Side-chain replacements in a minibinder against archaemetzincin

The target is archaemetzincin: MKVILLCIGSVDVEIMRSIQSRLCRIFPETDCVTFEDAMPIPQDTYNARRSQYHSSNILARIHDYAERSGADRVLGVTEVDLYVPQLNFVFGEAQCPGRSAIISLCRLRPEFYRQAANRPLFIERSVKEAVHELGHTLGLGHCRNPQCVMFFSNSIFDTDRKKSTFCERCYPLVVGLLGRL

The starting binder is: MERYIVHGYLDPDDARELIAELRREVREGRARLTREGDREVFTFREDPDYLVVLNLLPDGSPYLERYRN

This is the structural model for those sequences.
Amino acid sequence: MKVILLCIGSVDVEIMRSIQSRLCRIFPETDCVTFEDAMPIPQDTYNARRSQYHSSNILARIHDYAERSGADRVLGVTEVDLYVPQLNFVFGEAQCPGRSAIISLCRLRPEFYRQAANRPLFIERSVKEAVHELGHTLGLGHCRNPQCVMFFSNSIFDTDRKKSTFCERCYPLVVGLLGRL
Amino acid sequence: MERYIVHGYLDPDDARELIAELRREVREGRARLTREGDREVFTFREDPDYLVVLNLLPDGSPYLERYRN
Repeated sequence: MKVILLCIGSVDVEIMRSIQSRLCRIFPETDCVTFEDAMPIPQDTYNARRSQYHSSNILARIHDYAERSGADRVLGVTEVDLYVPQLNFVFGEAQCPGRSAIISLCRLRPEFYRQAANRPLFIERSVKEAVHELGHTLGLGHCRNPQCVMFFSNSIFDTDRKKSTFCERCYPLVVGLLGRL
Repeated sequence: MERYIVHGYLDPDDARELIAELRREVREGRARLTREGDREVFTFREDPDYLVVLNLLPDGSPYLERYRN
């Protein structure tokens, strides 16, 4: 599988490198690269009342890029806070199945929760969210095992509890789906 | 039809309000509710190609799936 990481606006270079490295180890037969140019954050997706950007509208732009890229998957990564009208906030959104997903790092930082900076924790959370959304792009749904990366996190606590890897039920499904690419 | 899964959060009070609004839209004939297992699927008369699916997590928290033609 060929994965492109696409910066949506300015994103921490060290977090991008960490996500890239971890994805290649977690997904078998996977090459992951970060595209050198950032996509500007579409300002027409901004909601001033919420101080948030509309995730689905940004994802449509990522999909347009993905169709021209030649990659199997494109994962957008942004530092800004995301929403959809029905939810208070969004960690990420993915086509299921499809080429495109987005994640926001905004609410993965310990500082967001008034905690001290913790780079290892921030990286681990970011990898978990990236793997989760890429799992959806392959066609995986949610797993009921709270240790599986495909477990639906309803809070940052659920994210911290689960692993960054697929459980014994989900991993064979990932291998099978990758073999069809 | 393209399926999208949204990984986000909805406060329980806001979730109750959203469900109440969706049920009002059904009563007033602007939306239709169908049940698919443990999923509630809402379709809209003015946008029949757009679906909102409310799902309940094991802890009772809702999450959102979206579809687009």

All structures and binding outcomes here are computed, and none has been measured experimentally.

1. The binder bearing Y to G at position 9 is predicted to stick to the target worse than the parent sequence, meaning the best design so far. Glycine keeps the backbone hydrogen bonds to target N88 and F89 but gives up the ring's packing against them and N154. Strand pairing alone apparently cannot make up for that, and Y9 stays.

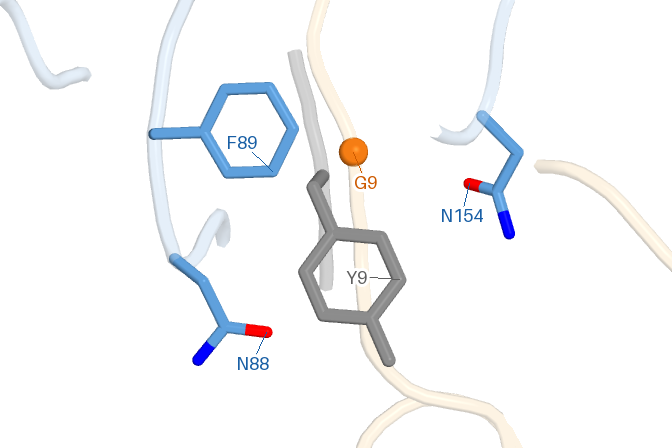
Y to G at position 9, with the old side chain gray, the new residue orange, and target N88, F89 and N154 blue. The close-ups each come from a single predicted structure, whose polar contacts are dashed; the text follows the consensus of the predictions, so the two can differ.

2. Should R to D at position 39 be adopted, the target is expected to be held far more tightly. Neither side chain makes a lasting target contact from this third-strand position. Binder E46 gains a hydrogen bond to target Q86, so the effect may be indirect, though the contacts hardly explain its size. This variant becomes the parent sequence.

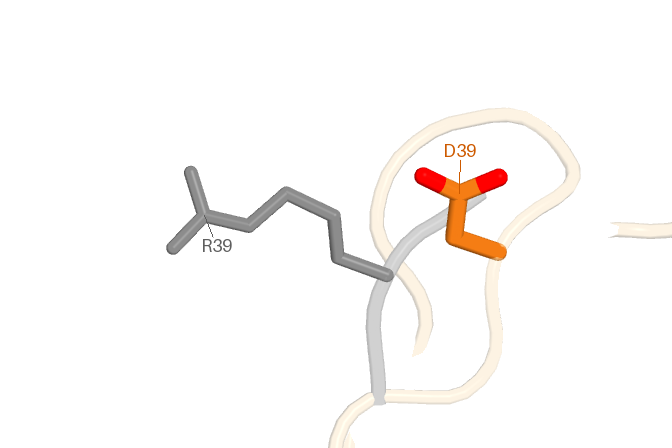
R to D at position 39, with the old binder laid onto the new pose and no target residue near enough to draw.

3. With I to Y at position 5, predicted affinity drops sharply. This first-strand residue still pairs with target A94 and lies against C96 and H136, and the ring also reaches G141 and H142. But binder E46 loses its bond to target Q86, suggesting that the extra bulk shifts the binder. I5 is kept.

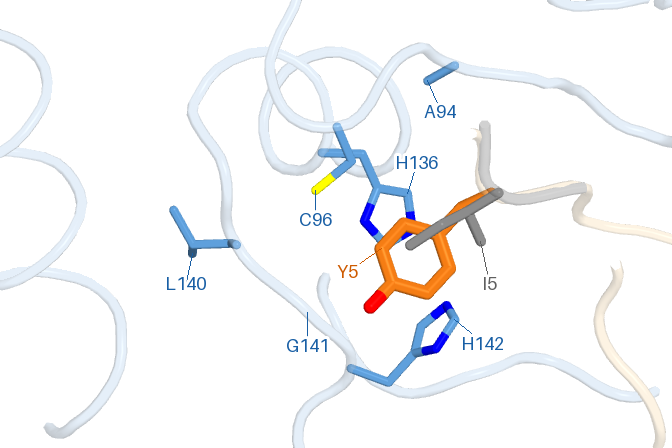
I to Y at position 5, beside target A94, C96, H136, G141 and H142.

4. Relative to the parent sequence, F to I at position 44 leaves the modelled association about the same. The third-strand phenylalanine only grazes target Q86, and isoleucine makes no persistent contact, so there is probably little to lose. The replacement is not carried forward.

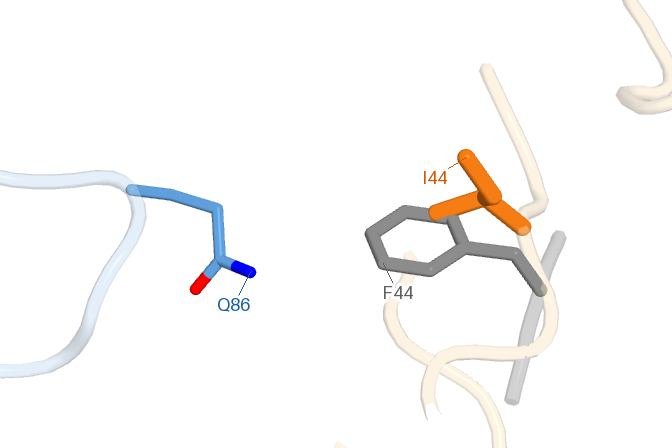
F to I at position 44, near target Q86.

5. If I to E at position 5 and Y to G at position 9 are made together, the binder is predicted to bind far worse. The complex cannot be placed reliably, so the new contacts are unknown. The glycine is already unfavorable alone, and a charge where isoleucine covers target C96 and H136 plausibly adds to the cost. Neither is kept.

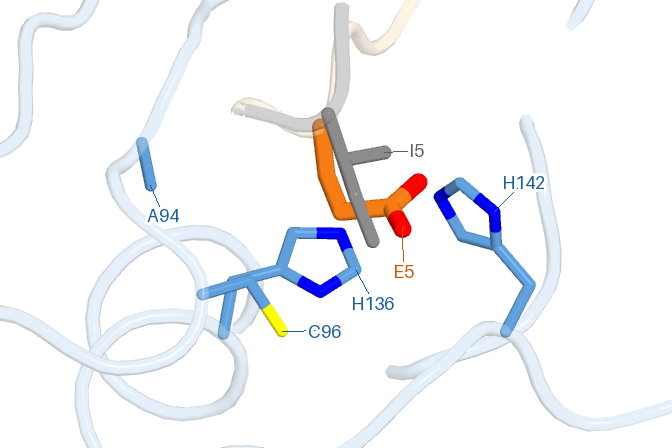
I to E at position 5, with target A94, C96, H136 and H142.

6. The variant bearing Y to L at position 4 is predicted to stick far worse than the parent sequence. Tyrosine rests against target L59 and Q95, while the leucine variant has no trustworthy docked position. A broad, flat ring may span that helix and strand as a branched side chain cannot. Y4 stays.

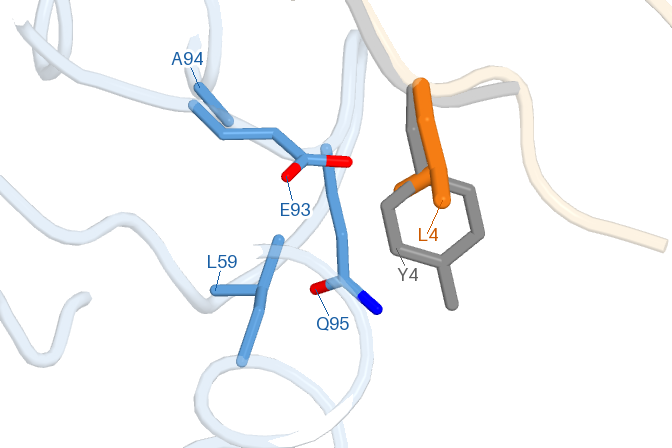
Y to L at position 4, with target L59, E93, A94 and Q95.

7. Should V to R at position 6 be adopted, the computed hold on the target becomes much weaker. Valine sits against target V84, V90 and E93, and with arginine the binding geometry is uncertain. A long, charged side chain probably fits this largely nonpolar spot poorly, despite the nearby glutamate. V6 is retained.

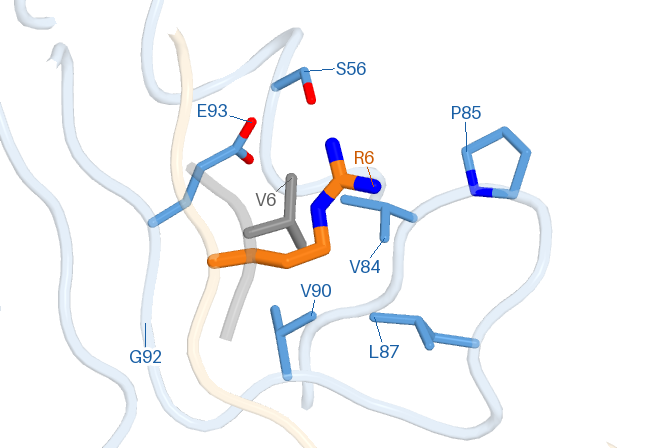
V to R at position 6, among target V84, L87, V90 and E93.

8. With H to N at position 7 and P to D at position 48, predicted affinity goes up. Asparagine preserves the backbone pairing with target F91 and G92 and the hydrogen bond to E129, while shedding histidine's contacts with F152 and S153. Binder position 48, in a loop, has no stable target contact either way. Elsewhere, binder E2 gains a hydrogen bond to target Q95, and binder Y4 settles against target E93 and A94. The first strand may seat better, though neither replacement can be credited alone. Both enter the parent sequence.

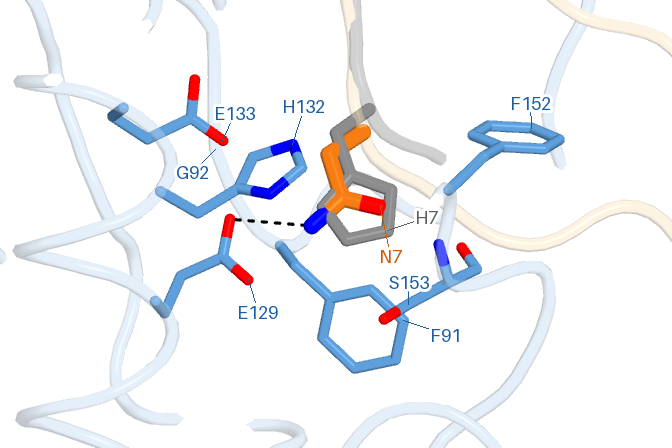
H to N at position 7, with target F91, G92, E129, F152 and S153.

9. Relative to the parent sequence, V to M at position 6 with V to A at position 52 greatly weakens the predicted association. Methionine adds target V84 to valine's contacts with V90 and E93, while alanine, on the fourth strand, nearly lets go of target Q86. Binder E2, R3 and Y4 also lose contacts. Crowding of the first strand or poorer support for Q86 could be responsible, and both valines stay.

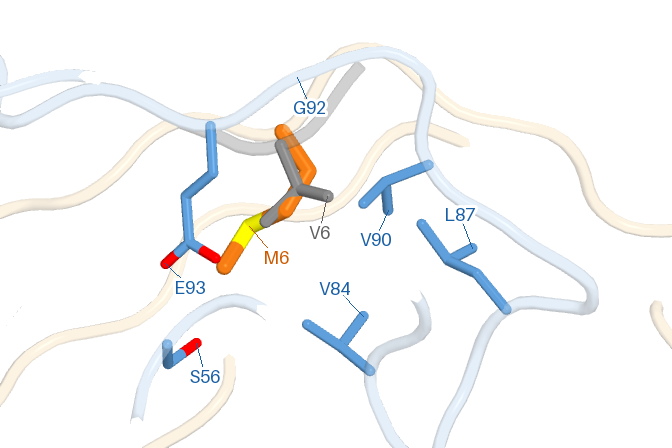
V to M at position 6, among target V84, V90 and E93.

10. If N to I at position 7 and P to F at position 62 are made, the binder is expected to bind about equally well. Isoleucine keeps the strand pairing but trades the hydrogen bond to target E129 for packing against H132. On the fifth strand, where proline only brushes the target, phenylalanine meets target L87 and bonds through its backbone to N154. Gains and losses may cancel, and the parent sequence stands.

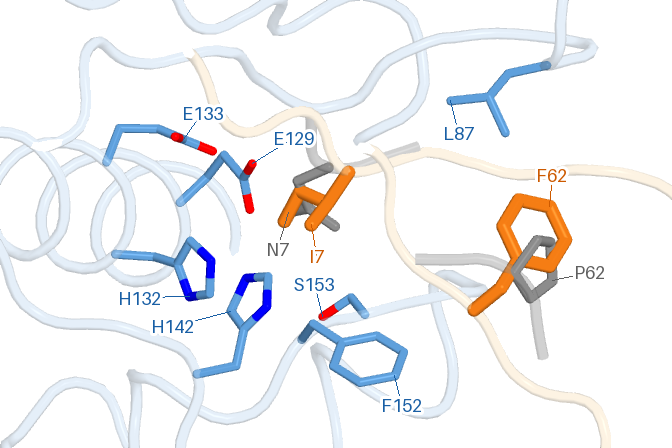
N to I at position 7 and P to F at position 62, with target L87, E129, H132 and F152.

11. With E to D at position 2 and P to K at position 62, computed affinity holds roughly steady. The shorter aspartate loses the hydrogen bond to target Q95. The lysine backbone bonds to target N154 as binder S61 releases it, and binder D39 gains a salt bridge to target R144. This looks like an even exchange, and neither replacement is kept.

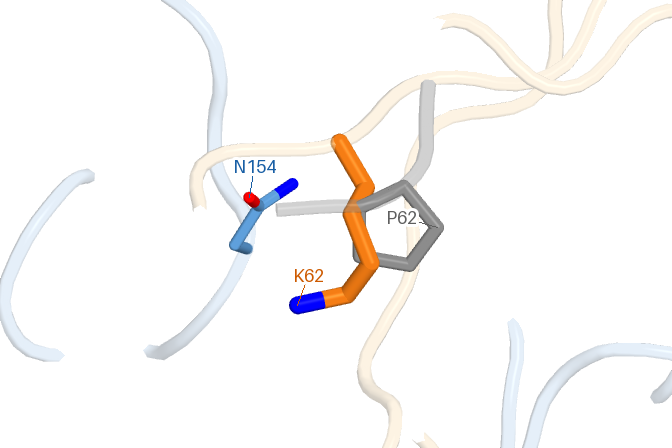
P to K at position 62, beside target N154.

12. Relative to the parent sequence, E to L at position 46 weakens the modelled association. Glutamate lies against target P85 and hydrogen-bonds to Q86, whereas leucine cannot form that bond and scarcely reaches Q86. This target loop seems to favor a hydrogen-bond acceptor here, and E46 stays.

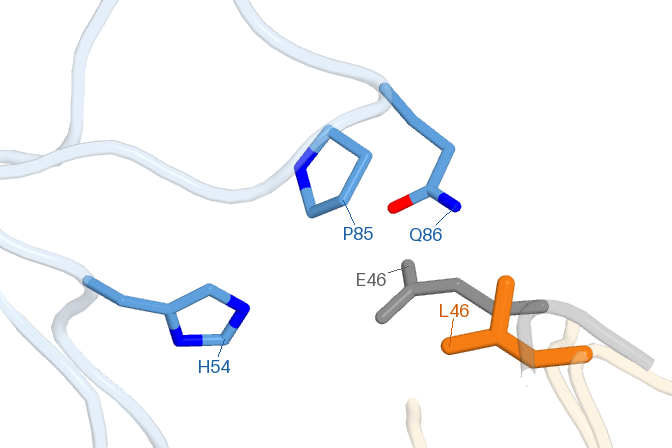
E to L at position 46, with target H54, P85 and Q86.

13. If L to F at position 10 is made, the binder is predicted to bind worse. This loop residue keeps its contact with target L87 and adds Q86, while binder S61 loses its bond to target N154. That bond also disappears in neutral variants, so the contacts leave the decline unexplained. L10 is retained.

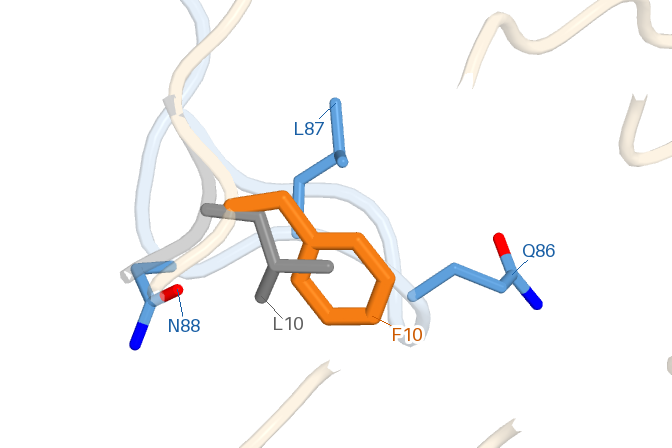
L to F at position 10, beside target Q86, L87 and N88.

14. The binder bearing Y to F at position 4 and L to I at position 64 is predicted to stick about as well as the parent sequence. Phenylalanine still covers target L59, E93, A94 and Q95, and isoleucine still meets target Q86 and L87. Given the earlier leucine result at position 4, the ring seems to matter more than its hydroxyl. The parent sequence is unchanged.

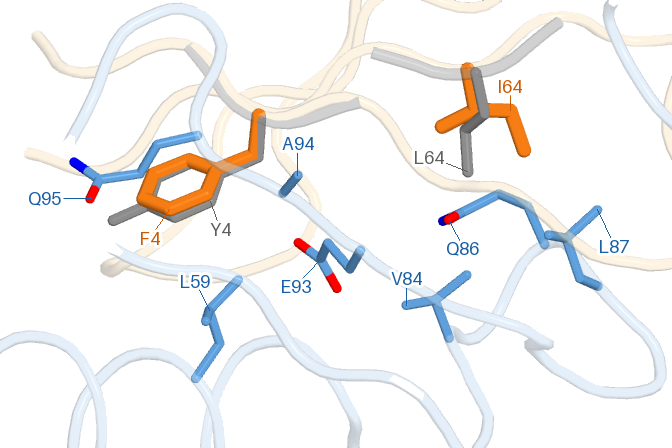
Y to F at position 4 and L to I at position 64, with target L59, Q86, L87 and Q95.

15. Should G to Y at position 8 and E to R at position 46 be adopted, the target is expected to be held far more weakly. Glycine lies lightly along the target strand, whereas tyrosine presses on target L87, V90 and F152, and neighboring binder Y9 loses its backbone bond to target N88. Arginine touches target Q86 but loses glutamate's hydrogen bond and its contact with P85. Either change could be costly, and neither is kept.

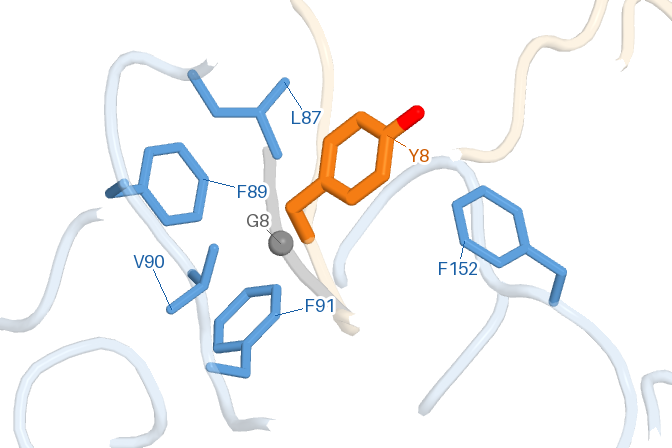
G to Y at position 8, among target L87, F89, V90, F91 and F152.

The best design overall is variant 8, which carries R to D at position 39, H to N at position 7 and P to D at position 48. Its interface is modelled with confidence, and it is predicted to bind far better than the start.

Its sequence is: MERYIVNGYLDPDDARELIAELRREVREGRARLTREGDDEVFTFREDDDYLVVLNLLPDGSPYLERYRN

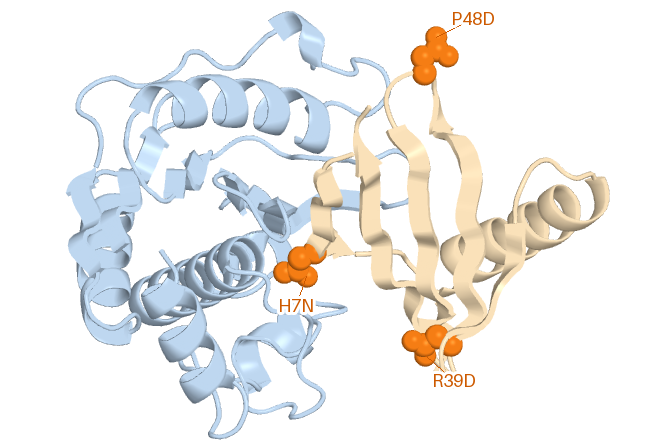
The final complex, with the target pale blue, the binder pale orange and the side chains that differ from the start as orange spheres.

The predictions favor a binder whose first strand pairs with the target's backbone from N88 to C96. That strand does best with an aromatic ring at position 4, compact branched side chains at 5 and 6, and tyrosine at 9, and probably with glycine at 8. Position 7 accepts asparagine, which bonds to target E129, or isoleucine, though each is tested only alongside another replacement.

Around the target's P85 to L87 loop, the predictions favor binder E46 as a hydrogen-bond partner and leucine at 10, with aliphatic residues at 52 and 64 completing the packing. They also strongly prefer aspartate to arginine at 39, for unclear reasons. They argue against bulk or charge at 5 and 6 and against removing the rings at 4 and 9, and a larger side chain that touches more of this target often lowers predicted affinity.